User: The target is a toxin from Paraglaciecola sp. MB-3u-78, possibly just one domain of it: MKYKLHQEAIEDLKEIGRYTLKHHGKNQRNIYLQGINKHFESLADMPLMGRPRNEIKEGYYSSEYKKHVIFYLIQENFIEVLGVLHETMLPERHL

The starting binder is this nanobody: QVQLQESGGGLVQAGGSLRLSCAASEHTSSIRILGWFRQAPGKEREFVAAIHRHLGITYYADSVKGRFTISRDNAKRTQYLQMSSLKPEDTAVYYCAARLSIYGTPSEENYAYWGQGTQVTVSS

Here is the predicted structure of the unmutated complex.
């Protein structure tokens, strides 16, 4: 199964890249973004490995990668990545 | 420039309900989080509720959980705060706010745009 990125998720990844570059340097940014991309591939291969999040919206799933949480939908032939949030943005945390 | 304008404030009896609205002056694609804060006389401004504009994830201060509901209508560039079971302690100026980043703490300094505020007064 393949994955597709919603435009909002692309913007999330750009912001993650800028933050990681600024605070951790180029090598760590590259490693982190590559790791996120590999995690997207794993989710596409095993879409049900994530946690159902129907309390947010029917059909939402989430999966953790280090300090971030990936939100996605499972479609017929692909997963759609909706957003990538820092763990402090989880509903169990505070804003 | 995005300008935010609150409406719907007023005087209501304890136990009553009130719905606040916040309209944005222009397209909000850069806005990540929509929020509400309030400030009672002589107190610091405090967080009330927030919603992730795209995902719809909601967040509430403990003092309003179960009584207040935040929502948004992206097509109308508007967010709403439905307040129920109002108490005199809810009396404050309510501000809507918008946040442009997925990073940072939930504190008010991470919100880039602010409305002028609307007064809510809950009488006993």
């Amino acid at each position: 199964m393949k994955y597709k990125l919603h435009q909002e998720a692309i913007e999330d990844l750009k912001e993650i890249g800028r933050y990681t570059l600024k605070h951790h340097g180029k090598n760590q940014r590259n490693i982190y973004l590559q790791g996120i991309n590999k995690h997207f591939e794993s989710l596409a291969d095993m879409p049900l490995m994530g946690r159902p999040r129907n309390e947010i919206k029917e059909g939402y799933y989430s999966s953790e990668y280090k300090k971030h949480v990936i939100f996605y939908l499972i479609q017929e032939n692909f997963i759609e990545v909706l957003g990538v949030l820092h763990e402090t943005m989880l509903p169990e945390r505070h804003l | 420039q995005v300008q935010l304008q609150e409406s719907g404030g007023g005087l209501v009896q304890a136990g009553g309900s009130l719905r606040l609205s916040c309209a944005a002056s222009e397209h909000t694609s850069s806005i990540r989080i929509l929020g509400w804060f309030r400030q009672a006389p002589g107190k610091e401004r405090e967080f009330v509720a927030a919603i992730h504009r795209h995902l719809g994830i909601t967040y509430y201060a403990d003092s309003v959980k179960g009584r207040f509901t935040i929502s948004r209508d992206n097509a109308k560039r508007t967010q709403y705060l439905q307040m129920s079971s109002l108490k005199p302690e809810d009396t404050a100026v309510y501000y809507c706010a918008a946040r442009l980043s997925i990073y940072g703490t939930p504190s008010e300094e991470n919100y880039a745009y602010w409305g002028q505020g609307t007064q809510v007064t809950v009488s006993s």

How does it sit on the target?

Reply: The structures and the outcomes, whether a swap strengthens, weakens or maintains binding, are computational predictions rather than measurements. Numbering runs sequentially along each chain, without an antibody scheme.

The binder's CDR1 residue Arg32 forms salt bridges with Glu8, Asp12 and Glu15 on an acidic target helix. CDR2 covers the target's strands, with Leu55 against a hydrophobic patch. CDR3 reaches the helix through Ser101, Ile102 and Tyr103.

User: What happens in a trial of Leu55Glu with Tyr103Phe?

Reply: The pair ranks far worse, and the start remains the working design. No reliable pose emerges. Binder Leu55 normally rests on the target's Tyr60, Phe71, Leu82 and Leu85, where burying a charge would probably be costly. Phenylalanine also lacks the hydroxyl that Tyr103 offers target His68, so either swap could contribute.

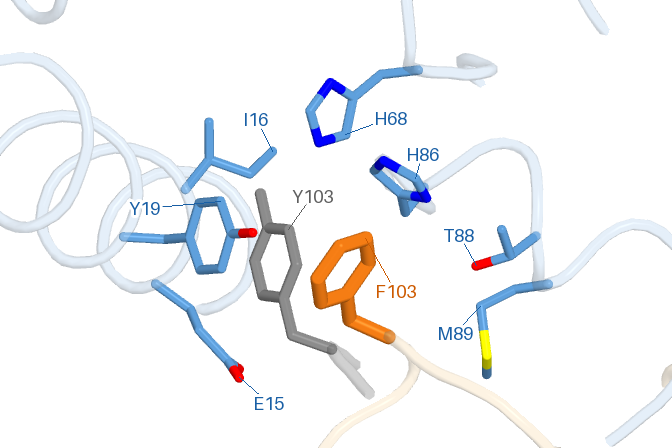
Tyr103Phe laid onto the earlier pose, with the old side chain gray, the new one orange, and target residues including Tyr19, His68 and His86 blue. Throughout, dashed lines are the polar contacts of just the one model drawn; only those that persist from model to model count as bonds in the text.

User: And Tyr59Phe with Leu100Gly?

Reply: Predicted affinity falls. In CDR2, Tyr59 hydrogen-bonds to the backbone of target Met89. Phenylalanine still touches that loop but cannot make the bond. CDR3 position 100 only grazes target Glu15 either way, though glycine might loosen the binder's loop.

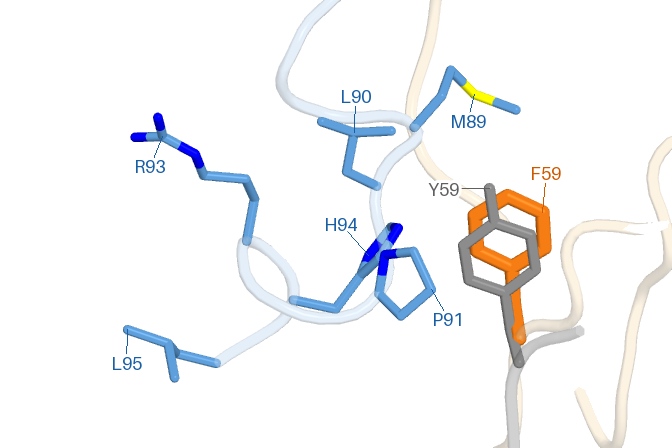
Tyr59Phe beside target Met89, Leu90, Pro91 and His94.

User: What about His54Ser with Tyr59Phe?

Reply: This underperforms badly in silico. In CDR2, His54 lies against the target's His6 and Glu8 and bonds to the Leu82 backbone. Serine reaches only Glu8, albeit with a hydrogen bond. Phe59 again loses the bond to target Met89, and binder Arg53 loses its salt bridge to Glu8. The damage seems spread across CDR2.

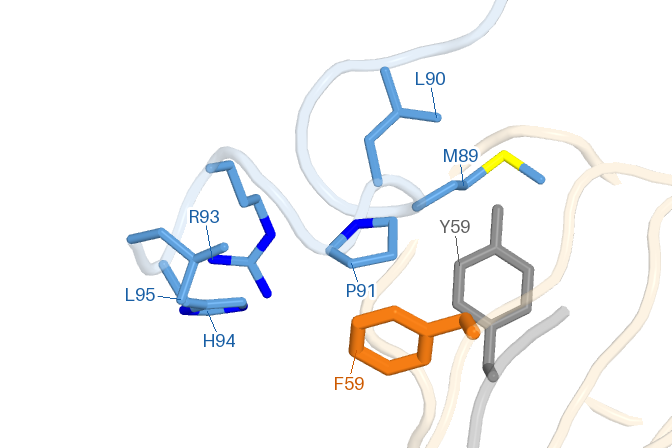
Tyr59Phe with target Met89, Leu90 and Pro91.

User: How does His54Asp with Tyr103Phe fare?

Reply: It ranks far worse, with no dependable placement on the target. Aspartate would put a negative charge near target Glu8, a plausible source of repulsion, but its effect cannot be separated from removing the Tyr103 hydroxyl.

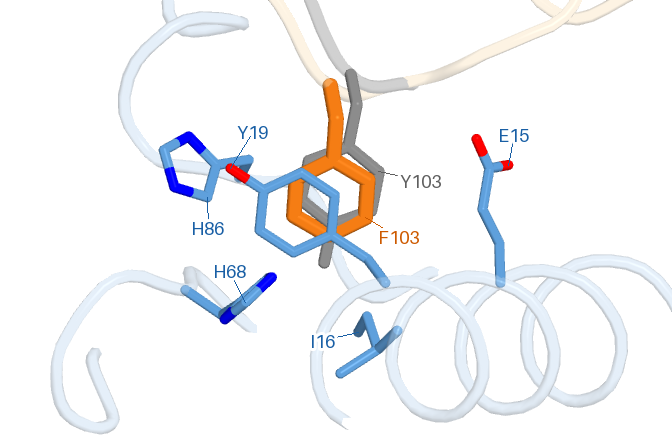
Tyr103Phe among target Glu15, Tyr19, His68 and His86.

User: Leu55Val with Ser101Gly?

Reply: Together they are expected to hurt. The shorter valine keeps only Phe71 from the target's hydrophobic patch, while glycine gives up Ser101's hydrogen bond to target Glu15. Both losses could matter.

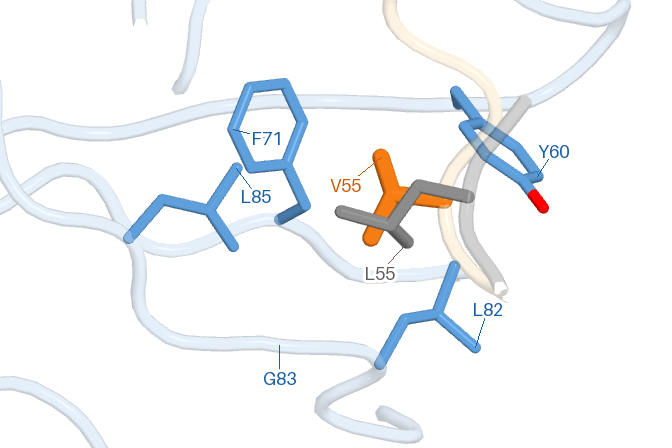
Leu55Val facing target Tyr60, Phe71, Leu82 and Leu85.

User: What does Ile102Leu do alone?

Reply: Predicted affinity is about level, so the working design stays. Isoleucine leans on the target's Asp12 and Glu15, with a backbone hydrogen bond to Glu15. Leucine only brushes those residues, Leu85 and Met89. The looser contacts don't explain the tie, but a similar aliphatic side chain seems tolerated.

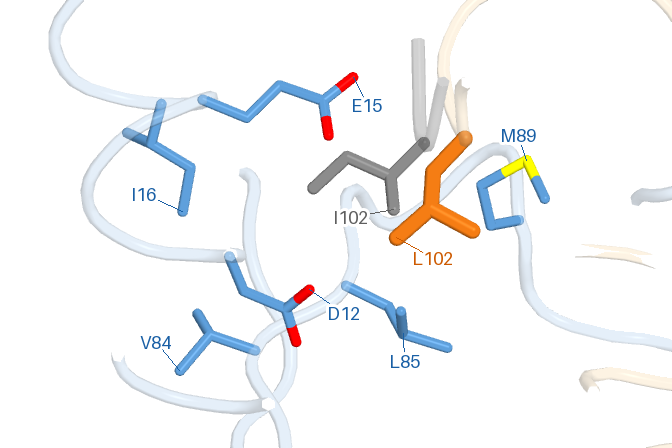
Ile102Leu near target Asp12, Glu15, Leu85 and Met89.

User: And Arg32Lys?

Reply: It is expected to enhance affinity and joins the working design. Lysine retains only the Asp12 salt bridge among those arginine makes to the target helix. Meanwhile, binder Ile102 trades packing on target Asp12 for Ile16, and Tyr103 gains packing on His68. The slimmer cation may let CDR3 settle better. More salt bridges need not mean a better design.

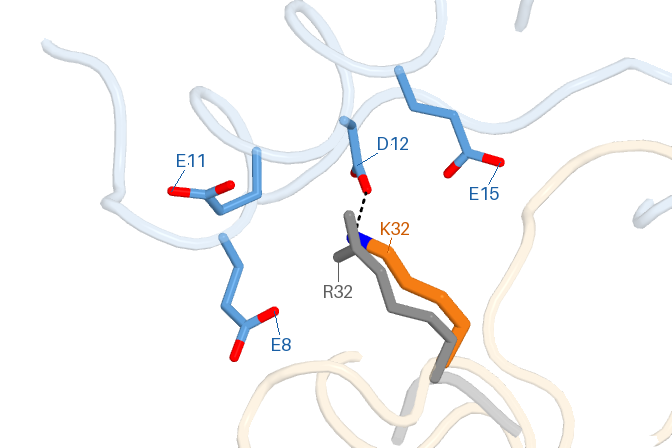
Arg32Lys opposite target Glu8, Asp12 and Glu15.

User: With Lys32 in place, what about His54Phe?

Reply: The ranking hardly moves, and His54 stays. Phenylalanine keeps contact with the target's His6 and Glu8 and replaces the backbone bond to Leu82 with packing. A ring filling this space may matter more than that bond.

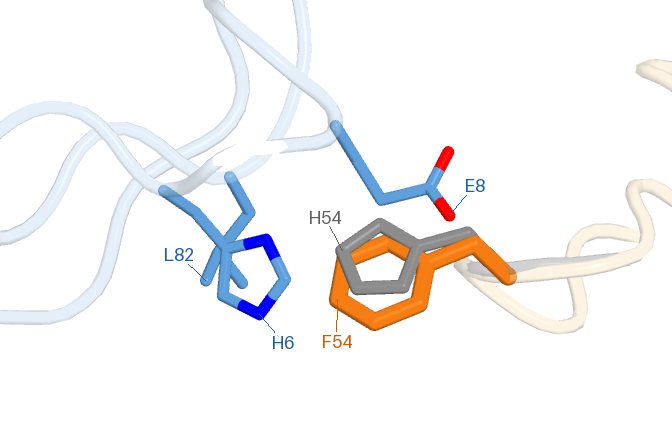
His54Phe against target His6, Glu8 and Leu82.

User: Ser29Gln?

Reply: It is expected to be neutral and is not kept. Either side chain at this CDR1 position only skims target Glu8, so the extra length finds no firm partner.

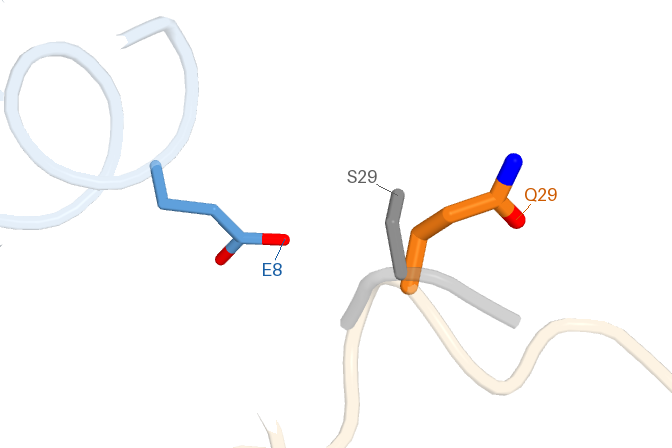
Ser29Gln near target Glu8.

User: How about Arg99Lys with Tyr111Phe?

Reply: The pair outperforms the working design in silico, and both swaps are carried forward. CDR3 position 99 only grazes target Met89 before and after, and position 111 has no lasting target contact. However, binder Gly104 gains a backbone hydrogen bond to target Thr88. The swaps may adjust the loop's shape indirectly, though neither can be credited alone.

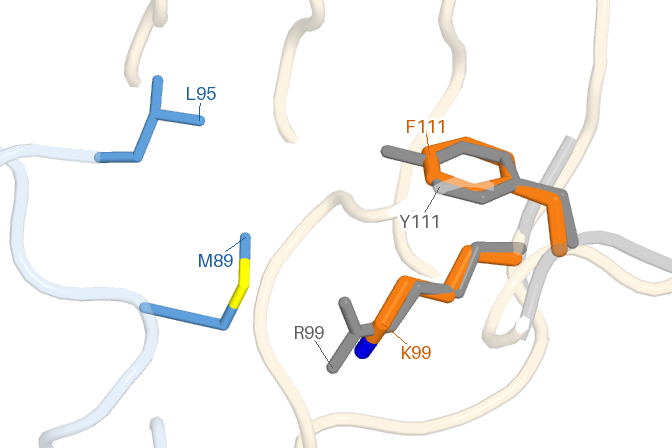
Arg99Lys and Tyr111Phe with target Met89 and Leu95.

User: What comes of Ile102Asn with Tyr103Phe?

Reply: They are expected to reduce affinity. Asparagine adds a hydrogen bond to target Asp12 but stops packing on Glu15 and Ile16. Phenylalanine keeps the target's Tyr19 and His86 while losing Glu15, Ile16 and His68. The new polar contact apparently cannot repay those losses.

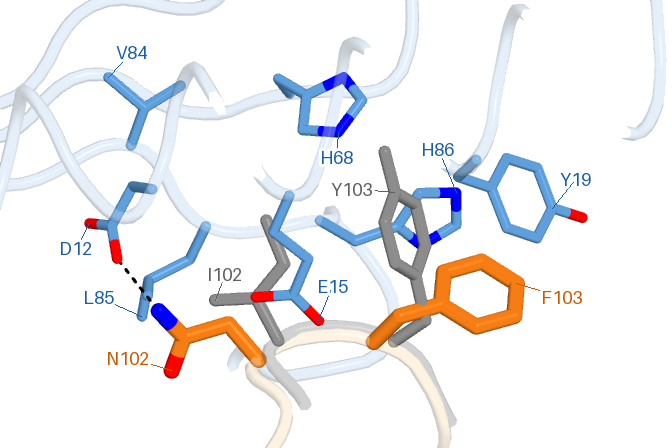
Ile102Asn and Tyr103Phe with target Asp12, Glu15, Tyr19 and His86.

User: Arg53Phe with Tyr103Asn?

Reply: Predicted affinity drops sharply. Phe53 cannot replace arginine's salt bridge to target Glu8 and finds no stable contact. Asn103 bonds to target Glu15 and touches Tyr19, but no longer engages Ile16, His68 or His86. Both CDR2 and CDR3 appear to lose an anchor.

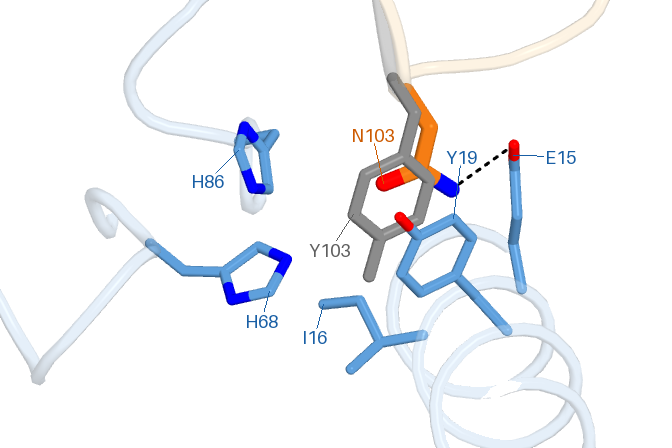
Tyr103Asn among target Glu15, Tyr19, His68 and His86.

User: And Leu55Tyr with Tyr103Phe?

Reply: This ranks far worse, and the complex cannot be modelled with confidence. Tyrosine may be too bulky for leucine's place on the target's hydrophobic patch, although the Tyr103 hydroxyl is missing too.

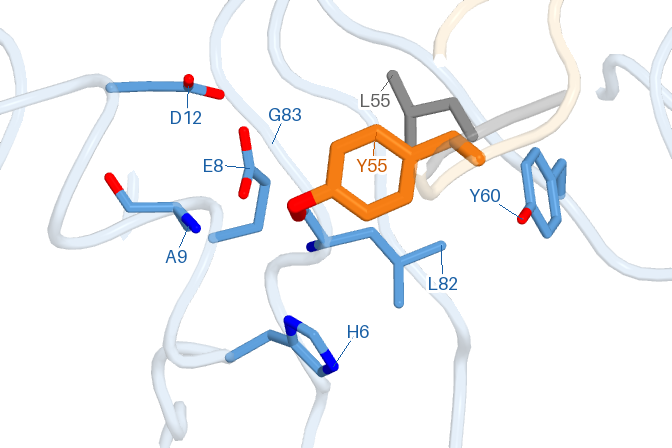
Leu55Tyr near target Glu8, Tyr60 and Leu82.

User: What if Leu55Tyr comes with Ile102Val?

Reply: It again underperforms in silico by a wide margin, without a trustworthy pose. Tyr103 is intact here, which strengthens the suspicion that Tyr55 fits poorly. Still, valine shortens a side chain that rests on target Ile16 and Leu85, so the cause isn't isolated.

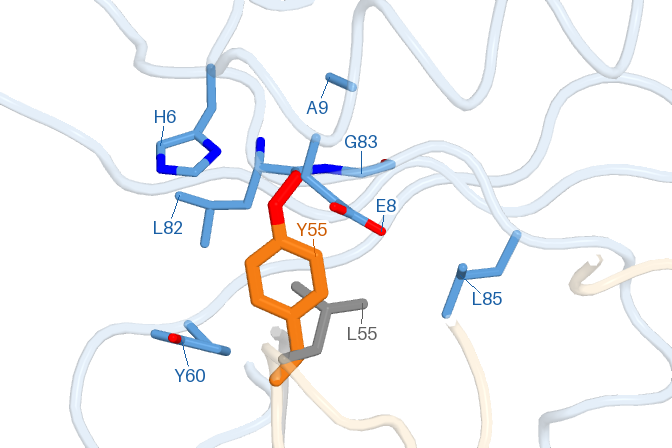
Leu55Tyr beside target Tyr60, Leu82 and Leu85.

User: Tyr103Lys by itself?

Reply: That swap is expected to hurt. Lysine lies along the target's Tyr19 and His86 and hydrogen-bonds to His86, but gives up Glu15, Ile16 and His68. Despite gains elsewhere, including a salt bridge from binder Lys32 to target Glu8, a flexible chain seems a poor substitute for tyrosine's broad ring and hydroxyl.

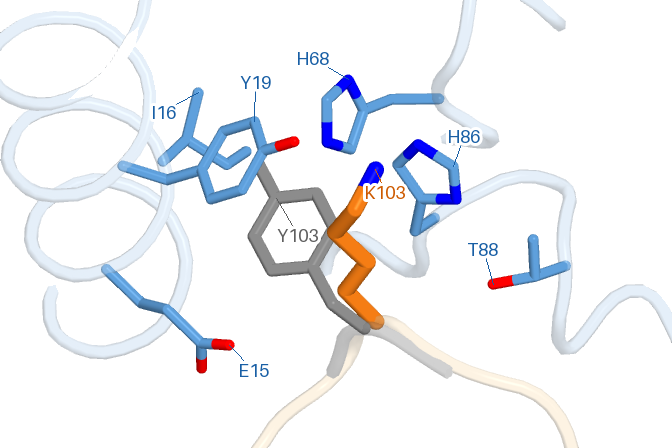
Tyr103Lys among target Ile16, Tyr19, His68 and His86.

User: And Ile102His?

Reply: It ranks worse. Histidine adds a hydrogen bond to target Glu15 and contacts with Asp12, His86 and Met89, but leaves Leu85. Contacts alone don't account for the decline; partly burying a polar ring may cost more than it returns.

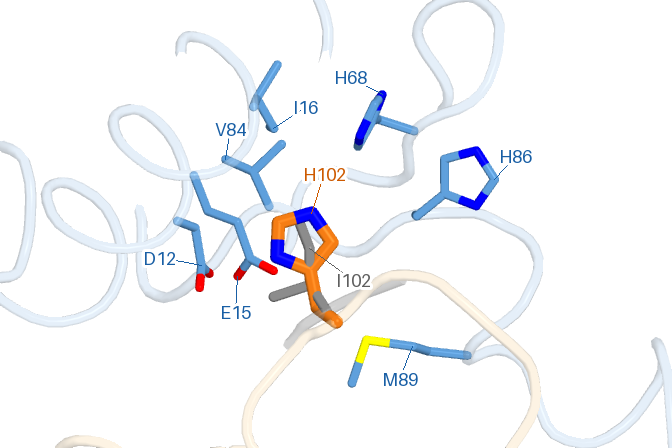
Ile102His with target Asp12, Glu15, Ile16, His86 and Met89.

User: What about Tyr103Asp with Gly104Ala?

Reply: Predicted affinity falls steeply. Aspartate loses tyrosine's packing and sits near target Glu15, where the like charges should repel. Ala104 merely brushes target Met89, and glycine's backbone bond to Thr88 is gone.

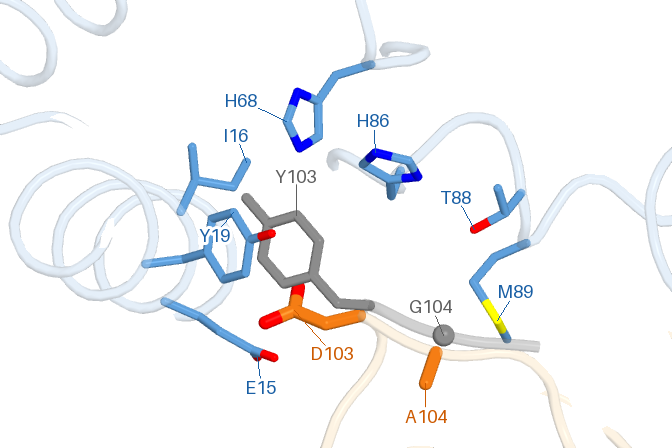
Tyr103Asp and Gly104Ala near target Glu15, Thr88 and Met89.

User: Ser101His with Ile102His?

Reply: These are expected to reduce affinity greatly. His102 again bonds to target Glu15, this time touching Leu85 but not Ile16. His101 loses serine's hydrogen bond to Glu15 and makes only glancing contact. The deficit exceeds that of Ile102His alone, suggesting that the small serine suits this spot.

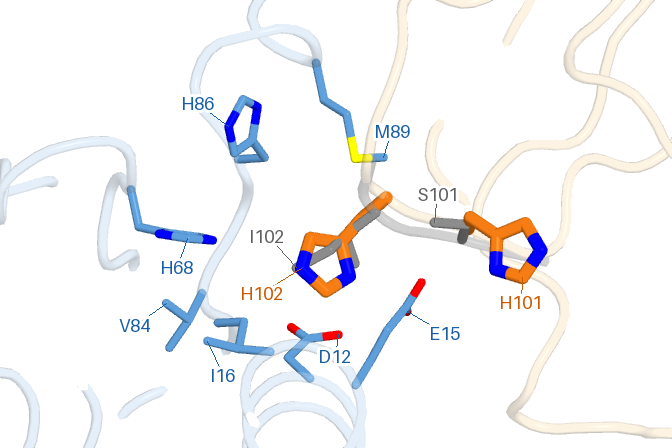
Ser101His and Ile102His with target Asp12, Glu15, His86 and Met89.

User: And Tyr103Met with Thr105Val?

Reply: The combination ranks far worse. Methionine touches the target's Glu15, Tyr19 and His86 and gains a backbone bond to Glu15, but misses Ile16 and His68. Position 105 stays marginal to the interface, while neighboring Gly104 loses its bond to target Thr88. Either swap might unsettle CDR3.

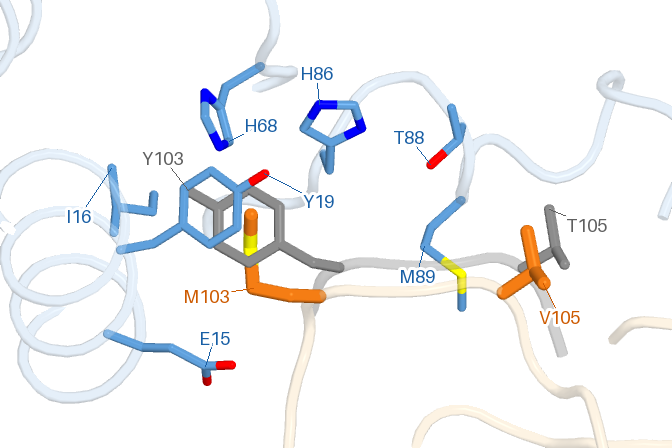
Tyr103Met and Thr105Val near target Tyr19, His68, His86 and Thr88.

User: Which design is best overall?

Reply: The one carrying Arg32Lys, Arg99Lys and Tyr111Phe, which ranks far better than the start and has a confidently predicted interface: QVQLQESGGGLVQAGGSLRLSCAASEHTSSIKILGWFRQAPGKEREFVAAIHRHLGITYYADSVKGRFTISRDNAKRTQYLQMSSLKPEDTAVYYCAAKLSIYGTPSEENFAYWGQGTQVTVSS

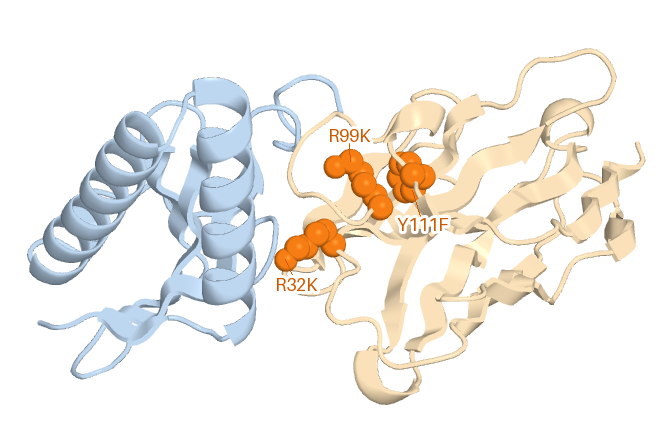
The final complex, with the target pale blue, the binder pale orange, and side chains that differ from the start as orange spheres.

User: So what does this target want from a binder?

Reply: The predictions favor positive charge facing the target's acidic helix, with binder Lys32 at Asp12 and Arg53 at Glu8. In CDR2, they favor a ring at 54, leucine at 55 for the patch around target Phe71, and tyrosine at 59 for the Met89 backbone, though the evidence for 53, 55 and 59 comes from paired swaps.

In CDR3, they favor a small hydrogen-bonding Ser101, an aliphatic isoleucine or leucine at 102, and Tyr103 packed among target Ile16, Tyr19 and His86 while bonding to His68. Gly104 adds a backbone bond to target Thr88, and Lys99 with Phe111 seems to support the loop.

They argue against acidic residues near target Glu8 or Glu15, changing the size or charge of binder Leu55, polar side chains at 102, and replacing Tyr103. Extra contacts count for little in these models when they come at the expense of a snug fit.